Designing a nanobody against a Nitrosopumilus AsnC/Lrp protein

The target is an AsnC/Lrp ligand-binding domain-containing transcription regulator from Nitrosopumilus, or possibly one domain of it.

Target sequence: MGVSYLLLTCAIHKNTEVANTIRKLSGVREAVPVHGAYDCIVKVEKSTPDDAIQFILSSIRPLDDIRNIITLHDAPPLIMKQNV

Starting nanobody, numbered sequentially along the chain: EVQLVESGGGTVQPGGSLRLSCEVSGTGFDINLLGWDRQAPGKQRELVATISSDGTLNYADSVKGRFAISRDKDKNTVYLEMNNLKPEDTAVYYCDVVVYLLRTGNYLFSWGQGTQVTVSS

The predicted pose of the binder on its target:
Amino acid sequence: MGVSYLLLTCAIHKNTEVANTIRKLSGVREAVPVHGAYDCIVKVEKSTPDDAIQFILSSIRPLDDIRNIITLHDAPPLIMKQNV
Amino acid sequence: EVQLVESGGGTVQPGGSLRLSCEVSGTGFDINLLGWDRQAPGKQRELVATISSDGTLNYADSVKGRFAISRDKDKNTVYLEMNNLKPEDTAVYYCDVVVYLLRTGNYLFSWGQGTQVTVSS
Repeated sequence: MGVSYLLLTCAIHKNTEVANTIRKLSGVREAVPVHGAYDCIVKVEKSTPDDAIQFILSSIRPLDDIRNIITLHDAPPLIMKQNV
Repeated sequence: EVQLVESGGGTVQPGGSLRLSCEVSGTGFDINLLGWDRQAPGKQRELVATISSDGTLNYADSVKGRFAISRDKDKNTVYLEMNNLKPEDTAVYYCDVVVYLLRTGNYLFSWGQGTQVTVSS
């Protein structure tokens, strides 16, 4: 069972309210209001990007006070090229 | 740095037609999905229609047979042809995009400011 992480930006002062609403949705493991470049971190039980996209469109995008959503991937390790 | 510009909204009588347009601009991404959602007064925002990068179309049941989504890939423009409009179609219509960010490999979901569609007699 895989997970995807989402970073949200929210309407000003709405990050706690958005997190509380999202946390109640089926398939959401965590929703945490944060400070910084983003306002909320969400962990969803979706193992593929396509599944995460469909969940976002059907369940998260309709909610009030969300401005942007970005998915997170594992960053590839830094690899030194030895050929060419 | 995705930018979305909607146009084409307005006021029409029941049975009328409108065509919405949304131009998507910027660099550093591939478009995964384009679409429209809407929000009527006092209601939650709902998905209206989408077109995926492979050409797959999807419509809300309430608009099937009346609305048609299409894309001009050369201009990165998505259209919504709205026919046989009803008072219940009155809403702010938002252009939606899902992009794949080439530098980071993330998906970004973004939407426009909205364009008002009003259907009244």

Every structure and binding outcome here is computed, not measured.

The first variant is L108G. The nanobody's Leu108, in CDR3, only grazes the target's Asn68, Ile69 and Ile70. Is the mutation positive, negative or null for predicted affinity? Null, most likely, so the starting design remains the parent. Gly108 still brushes both isoleucines, and the leucine side chain was probably contributing little.

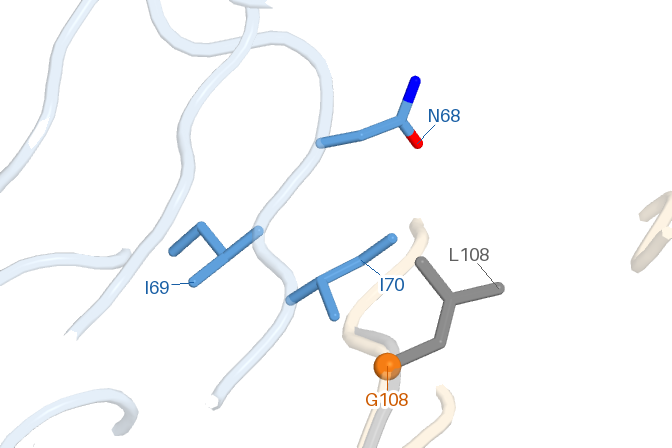
L108G beside the target's Asn68, Ile69 and Ile70, with the old side chain gray, the new one orange and target residues blue. Here and below, any dashes link polar atoms that lie close in one sampled model; a bond that most other predictions lack is treated as absent in the text.

Phe109 in CDR3 packs against the target's Ile53, Ile56, Leu57 and Ile69, and pairs backbone to backbone with Ile69. Is F109E predicted to strengthen or weaken binding? To weaken it, and the parent stays. No reliable pose emerges, plausibly because burying a charge among these hydrophobic residues is costly.

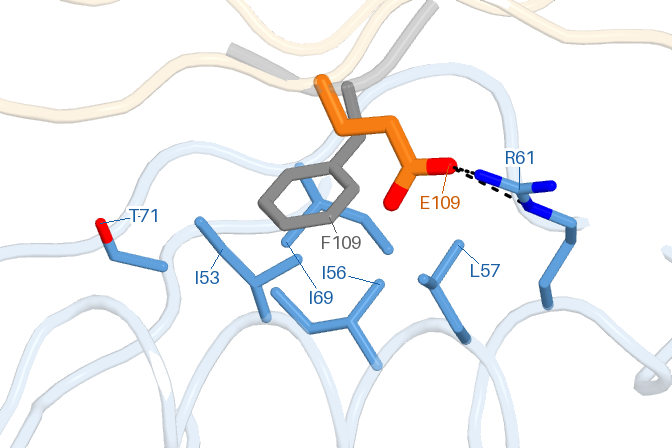
F109E with the target's Ile53, Ile56, Leu57 and Ile69.

Leu101 in CDR3 lightly touches the target's Ile70. Does L101I reduce binding? No, predicted binding holds, and the parent is unchanged. Ile101 has no consistent target contact, suggesting that the original touch matters little.

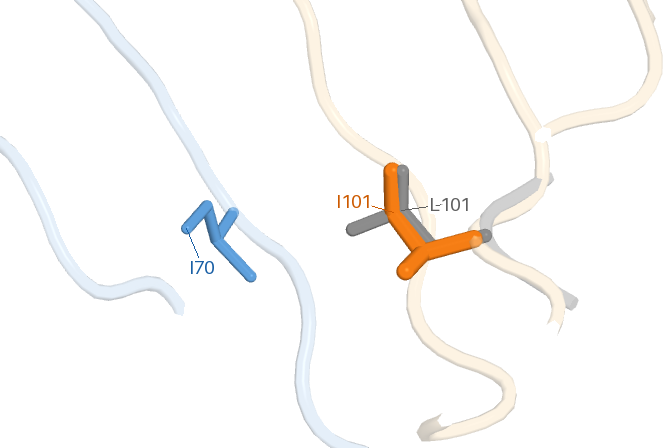
L101I near the target's Ile70.

Asn32 in CDR1 just reaches the target's helix at Ile53. What is the verdict on N32Y? Beneficial, by prediction, and this variant becomes the parent. Tyr32 packs against Ile53, its larger ring probably covering hydrophobic surface that asparagine leaves exposed.

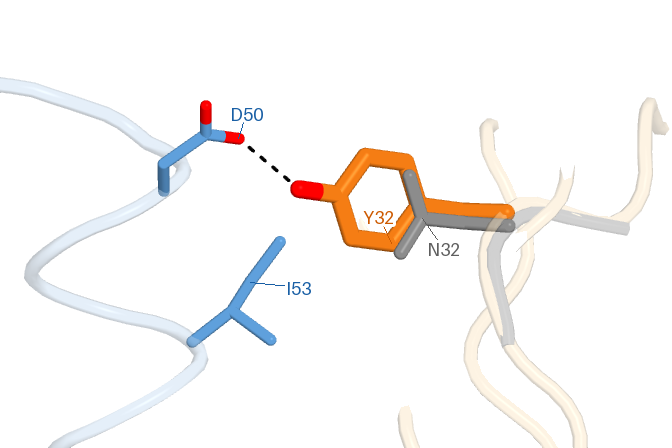
N32Y with the target's Asp50 and Ile53.

Tyr107 in CDR3 rests against the target's Pro49, Ile53 and Thr71, while its backbone hydrogen-bonds to Thr71. Is it true that Y107D would impair recognition? True, predicted recognition suffers, so Tyr107 stays. Asp107 keeps the backbone bonds and adds a hydrogen bond to Thr71, but loses Pro49. A small, charged group seems a poor substitute for a ring on this largely nonpolar surface.

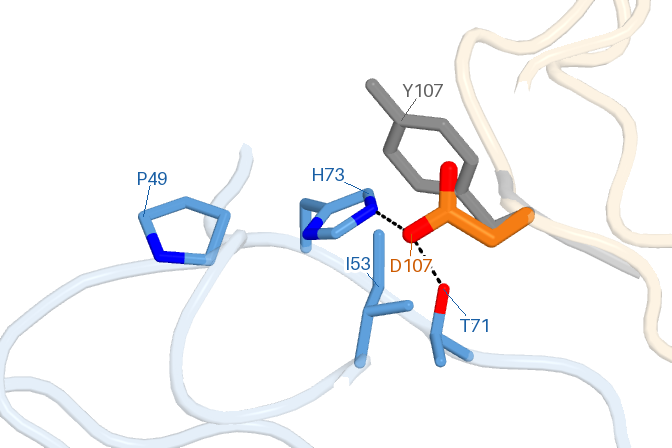
Y107D with the target's Pro49, Ile53, Thr71 and His73.

N106A+Y107L+S110G alters CDR3. Asn106 packs on the target's Ile70 and Thr71 and hydrogen-bonds to the Thr71 backbone, Tyr107 sits as before, and Ser110 skims the target's Asn68. Does the combination improve complementarity? No, modelled binding worsens, and it is dropped. Ala106 loses the hydrogen bond, Gly110 makes no lasting contact, and Leu107 meets the target's Ile53 and His73 but not Pro49. These losses may add up, though their shares cannot be separated.

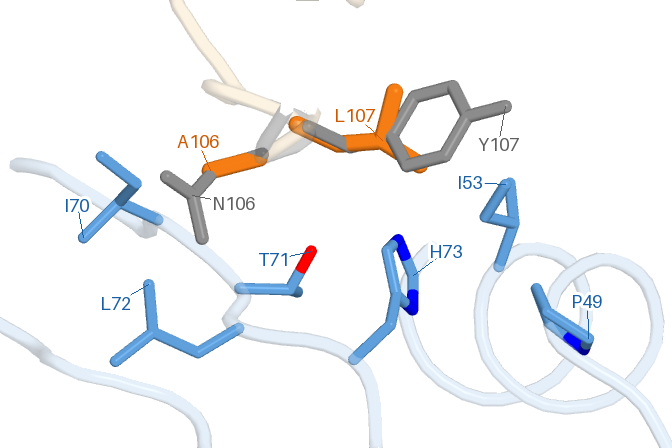
Y107L and N106A with the target's Pro49, Ile53, Ile70 and Thr71.

Asp96, at the base of CDR3, lies against the target's loop residue Arg61 and forms a salt bridge with it. Is D96E positive, negative or null for predicted affinity? Strongly positive, and it gives the new parent. Glu96 keeps the salt bridge, the nanobody's Leu108 now packs on the target's Ile70, and its framework Trp111 gains a backbone-to-backbone bond with the target's Arg67. The extra methylene may let the charges meet while the neighboring backbones settle together.

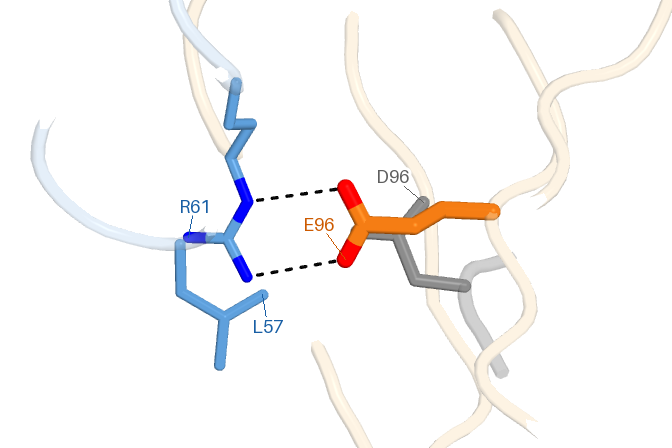
D96E with the target's Leu57 and Arg61.

In L33I+N58Y+E96D, Leu33 of CDR1 starts out grazing the target's Leu57 and Arg61, Asn58 of CDR2 has no steady contact, and Glu96 holds the salt bridge. Is this variant predicted to strengthen or weaken binding? To weaken it greatly, so the parent stands. Ile33 packs on Leu57, Tyr58 finds no partner, and Asp96 still pairs with Arg61. Undoing D96E is the likely cause, although the other mutations could contribute.

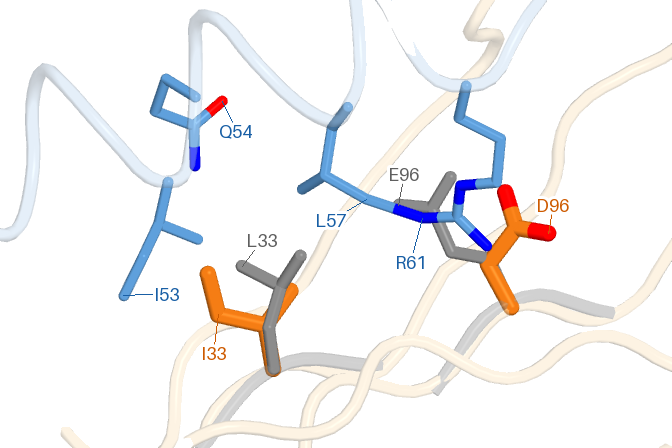
L33I and E96D near the target's Leu57 and Arg61, with the old binder laid onto the new pose.

In the current parent, Asn106 hydrogen-bonds to the backbone of the target's Thr71. Does N106Q reduce binding? Yes, predicted binding falls sharply, and Asn106 is kept. Gln106 preserves the bond and even adds packing on the target's Ile70, so the contacts do not explain the loss.

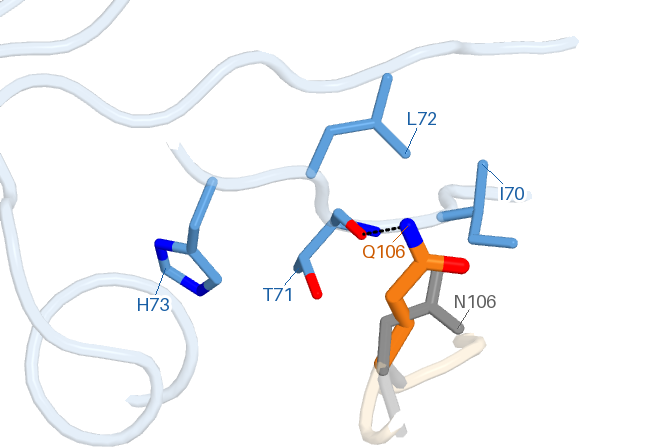
N106Q with the target's Ile70, Thr71, Leu72 and His73.

Phe109 still lies among the target's Ile53, Ile56, Leu57 and Ile69. What is the verdict on F109V? Neutral in the prediction, leaving the parent as it is. Val109 packs only on Ile56 but keeps the backbone bond to Ile69. Meanwhile the nanobody's Val98 reaches the target's Ile53, and its Tyr107 hydrogen-bonds to the target's Asp50. These gains may offset the missing ring, and valine, unlike glutamate, keeps the site nonpolar.

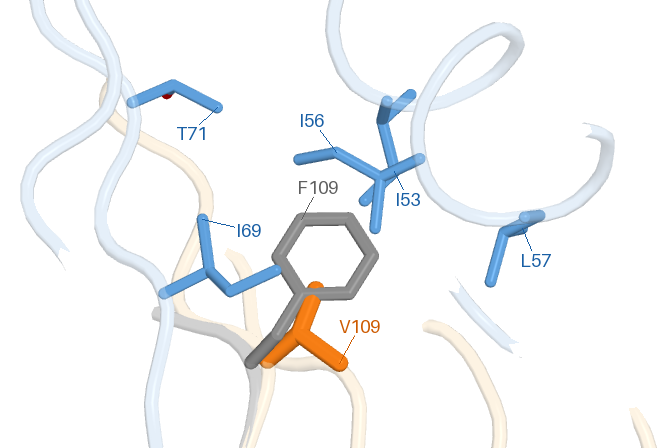
F109V with the target's Ile53, Ile56, Leu57 and Ile69.

L33I+Y107G+S110H replaces Leu33, lightly touching the target's Leu57 and Arg61, Tyr107, packed on its Pro49 and Ile53, and Ser110, now hydrogen-bonded to its Asn68. Is it true that recognition would be impaired? True, and severely in the model, so none is adopted. Ile33 packs on Leu57, but Gly107 retains only backbone bonds to the target's Thr71, and His110 loses Asn68. Backbone pairing probably needs side-chain support, though no single mutation can be blamed.

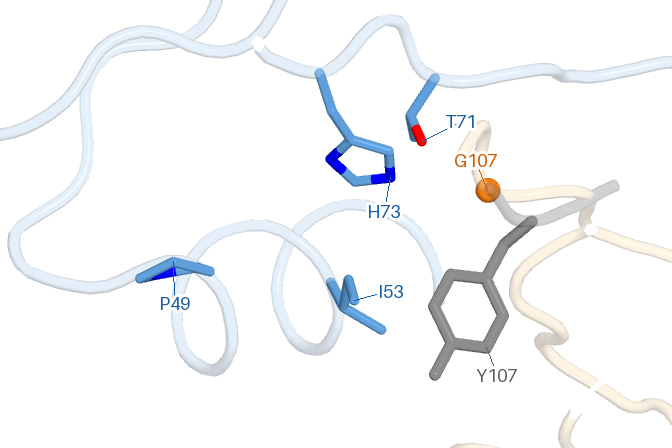
Y107G with the target's Pro49, Ile53, Thr71 and His73.

L33I+L108I+F109G changes the same lightly engaged Leu33, along with Leu108 on the target's Ile70 and Phe109 in the hydrophobic patch. Does it improve complementarity? No, predicted binding is far worse, and the parent remains. The complex has no dependable pose. Glycine may empty the patch and loosen the paired backbone, but its effect is not isolated.

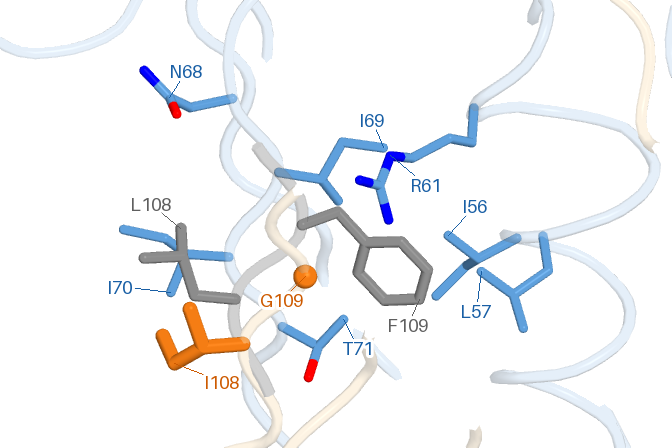
F109G and L108I with the target's Ile56, Leu57, Ile69 and Ile70.

Before Y32F+Y107L+L108Q, the nanobody's Tyr32 packs on the target's Ile53, Tyr107 on Pro49 and Ile53, and Leu108 on Ile70. Is the set positive, negative or null for predicted affinity? Negative, most likely, and it is set aside. Phe32 has no stable contact and Leu107 loses Pro49, while Gln108 keeps Ile70 and hydrogen-bonds to the target's Asn68. The new bond apparently cannot repay the lost packing.

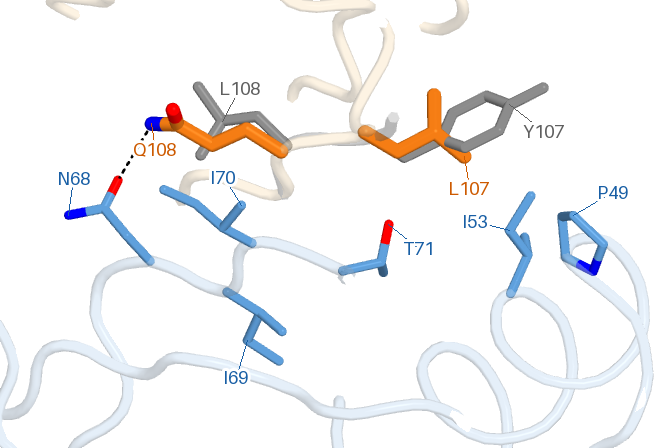
Y107L and L108Q with the target's Pro49, Ile53, Asn68 and Ile70.

L33G+E96D+Y107R alters Leu33 beside the target's Leu57, Glu96 paired with its Arg61, and Tyr107 on its Pro49 and Ile53. Is the variant predicted to strengthen or weaken binding? To weaken it markedly, so the parent is retained. No trustworthy pose is found. The shorter acid and the lost ring both echo earlier setbacks, and glycine might also unsettle CDR1.

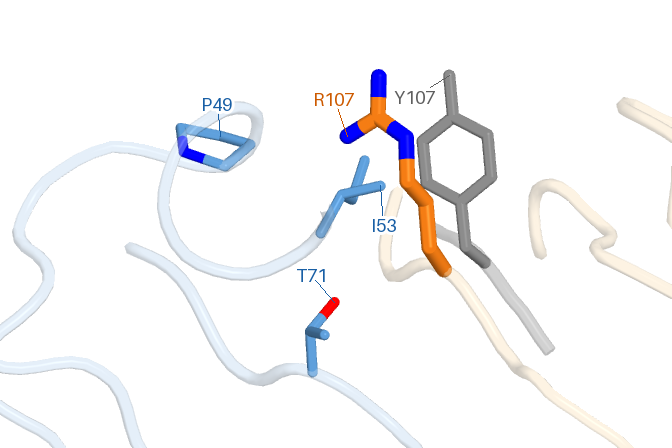
Y107R with the target's Pro49, Ile53 and Thr71.

Thr50 in CDR2 makes only glancing contact with the target's Arg61. Does T50P reduce binding? Yes, it is predicted to, and Thr50 stays. Pro50 has no regular target contact. So faint a loss explains little, but proline, which lacks a backbone NH, may distort the nanobody itself.

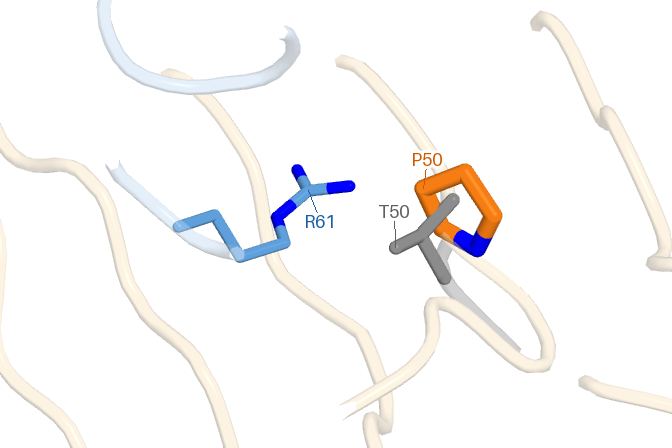
T50P near the target's Arg61.

Y107S+L108S+S110N concerns the CDR3 stretch where Tyr107 covers the target's Pro49 and Ile53, Leu108 meets its Ile70, and Ser110 bonds to its Asn68. What is the verdict? Highly detrimental, by prediction, and the parent is kept. Ser107 holds on to the target's Thr71 and hydrogen-bonds to its His73 but leaves the helix, while Ser108 and Asn110 barely reach the target. Small polar groups probably cannot replace the hydrophobic cover.

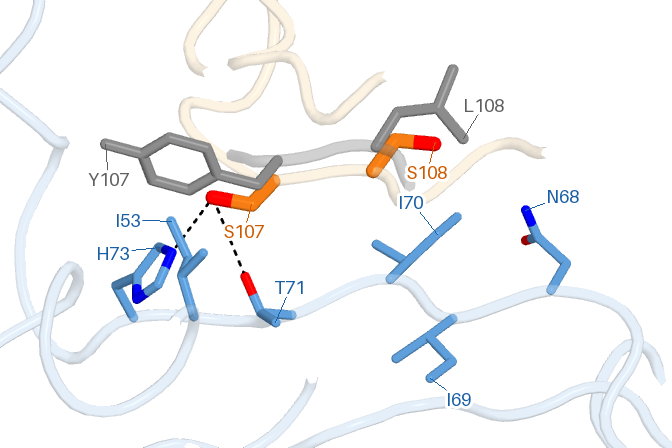
Y107S and L108S with the target's Ile53, Ile70, Thr71 and His73, the old binder laid onto the new pose.

In D30E+L108F+F109V, Asp30 of CDR1 begins with no steady contact, Leu108 on the target's Ile70, and Phe109 against its Ile53, Ile56, Leu57 and Ile69. Is it true that this would impair recognition? Not true; predicted recognition improves, and this becomes the parent. Phe108 spans the target's Asn68 and Ile70, Val109 keeps just its backbone bond to Ile69, and Glu30 remains unengaged. The nanobody's Tyr32 and Tyr107 gain hydrogen bonds to the target's Gln54 and Asp50, respectively. Since F109V alone was neutral, the broader ring at 108 is a plausible contributor, but the gain belongs to the combination.

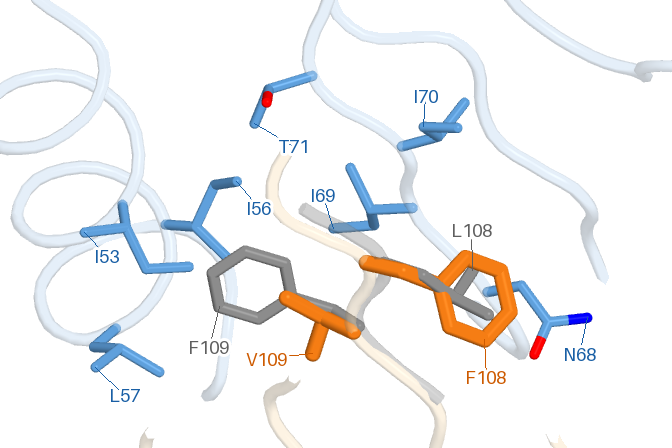
F109V and L108F with the target's Ile56, Asn68, Ile69 and Ile70.

Phe108 now lies across the target's Asn68 and Ile70. Does F108N improve complementarity? No, modelled binding worsens, so Phe108 stays. Asn108 hydrogen-bonds to Asn68 but gives up the packing. Together with the neutral L108G, this suggests that the ring adds something the starting leucine did not.

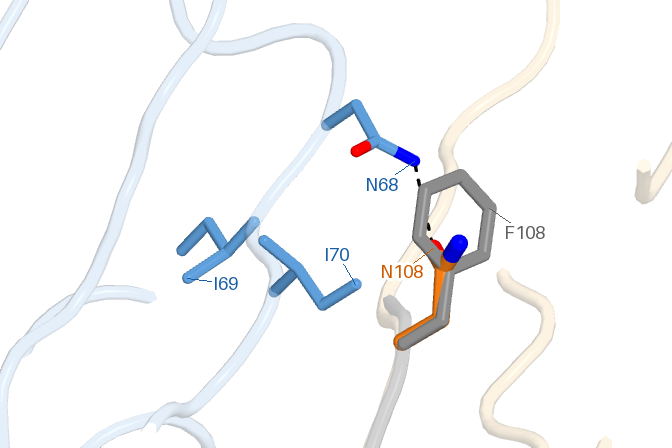
F108N with the target's Asn68, Ile69 and Ile70.

Tyr32 packs on the target's Ile53 and hydrogen-bonds to its Gln54. Is Y32H positive, negative or null for predicted affinity? Negative, most likely, and the parent stands. His32 holds neither contact, perhaps because its ring is shorter and more polar.

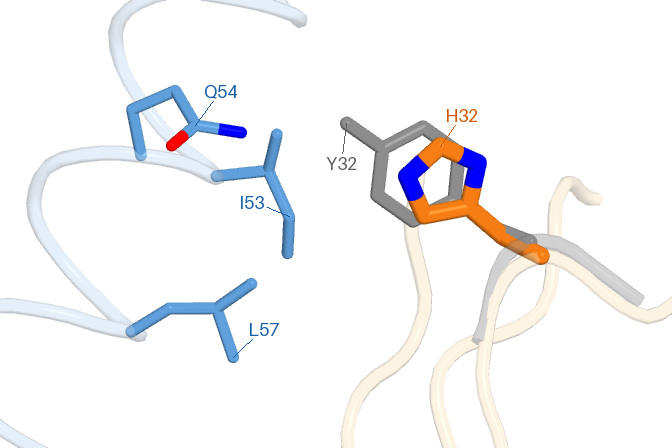
Y32H with the target's Ile53, Gln54 and Leu57.

The best design overall carries D30E+N32Y+D96E+L108F+F109V. It has a confidently modelled interface and is predicted to bind far better than the start.

Final sequence: EVQLVESGGGTVQPGGSLRLSCEVSGTGFEIYLLGWDRQAPGKQRELVATISSDGTLNYADSVKGRFAISRDKDKNTVYLEMNNLKPEDTAVYYCEVVVYLLRTGNYFVSWGQGTQVTVSS

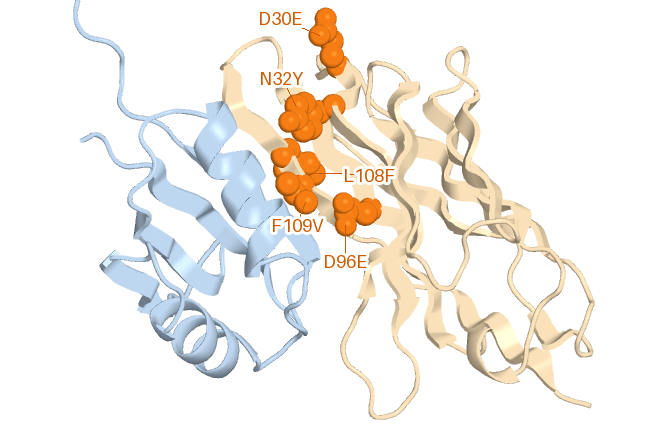
The final complex, with the target pale blue, the binder pale orange and side chains that differ from the start as orange spheres.

Against this target, the predictions favor a binder whose CDR3 and adjoining framework pair with an exposed strand, joining the backbones of nanobody residues 107, 109 and 111 to the target's Thr71, Ile69 and Arg67. Along that strand they favor the nanobody's Asn106 bonded to the Thr71 backbone and an aromatic residue at 108 over the target's Asn68 and Ile70. Position 109 suits a hydrophobic side chain, either phenylalanine or valine. Ser110 bonds to Asn68, though it is never varied alone.

On the target's helix, the predictions favor tyrosines at nanobody positions 32 and 107, which cover Ile53 and Pro49 and hydrogen-bond to Gln54 and Asp50. The target's Arg61 is best met by glutamate rather than aspartate at nanobody position 96, with the framework's Leu47 and Trp111 packed alongside.

The predictions disfavor an acid at nanobody position 107 or 109, glutamine at 106, proline at 50, and smaller polar replacements for the rings at 32 and 108. Here a new hydrogen bond seldom appears to make up for lost hydrophobic packing.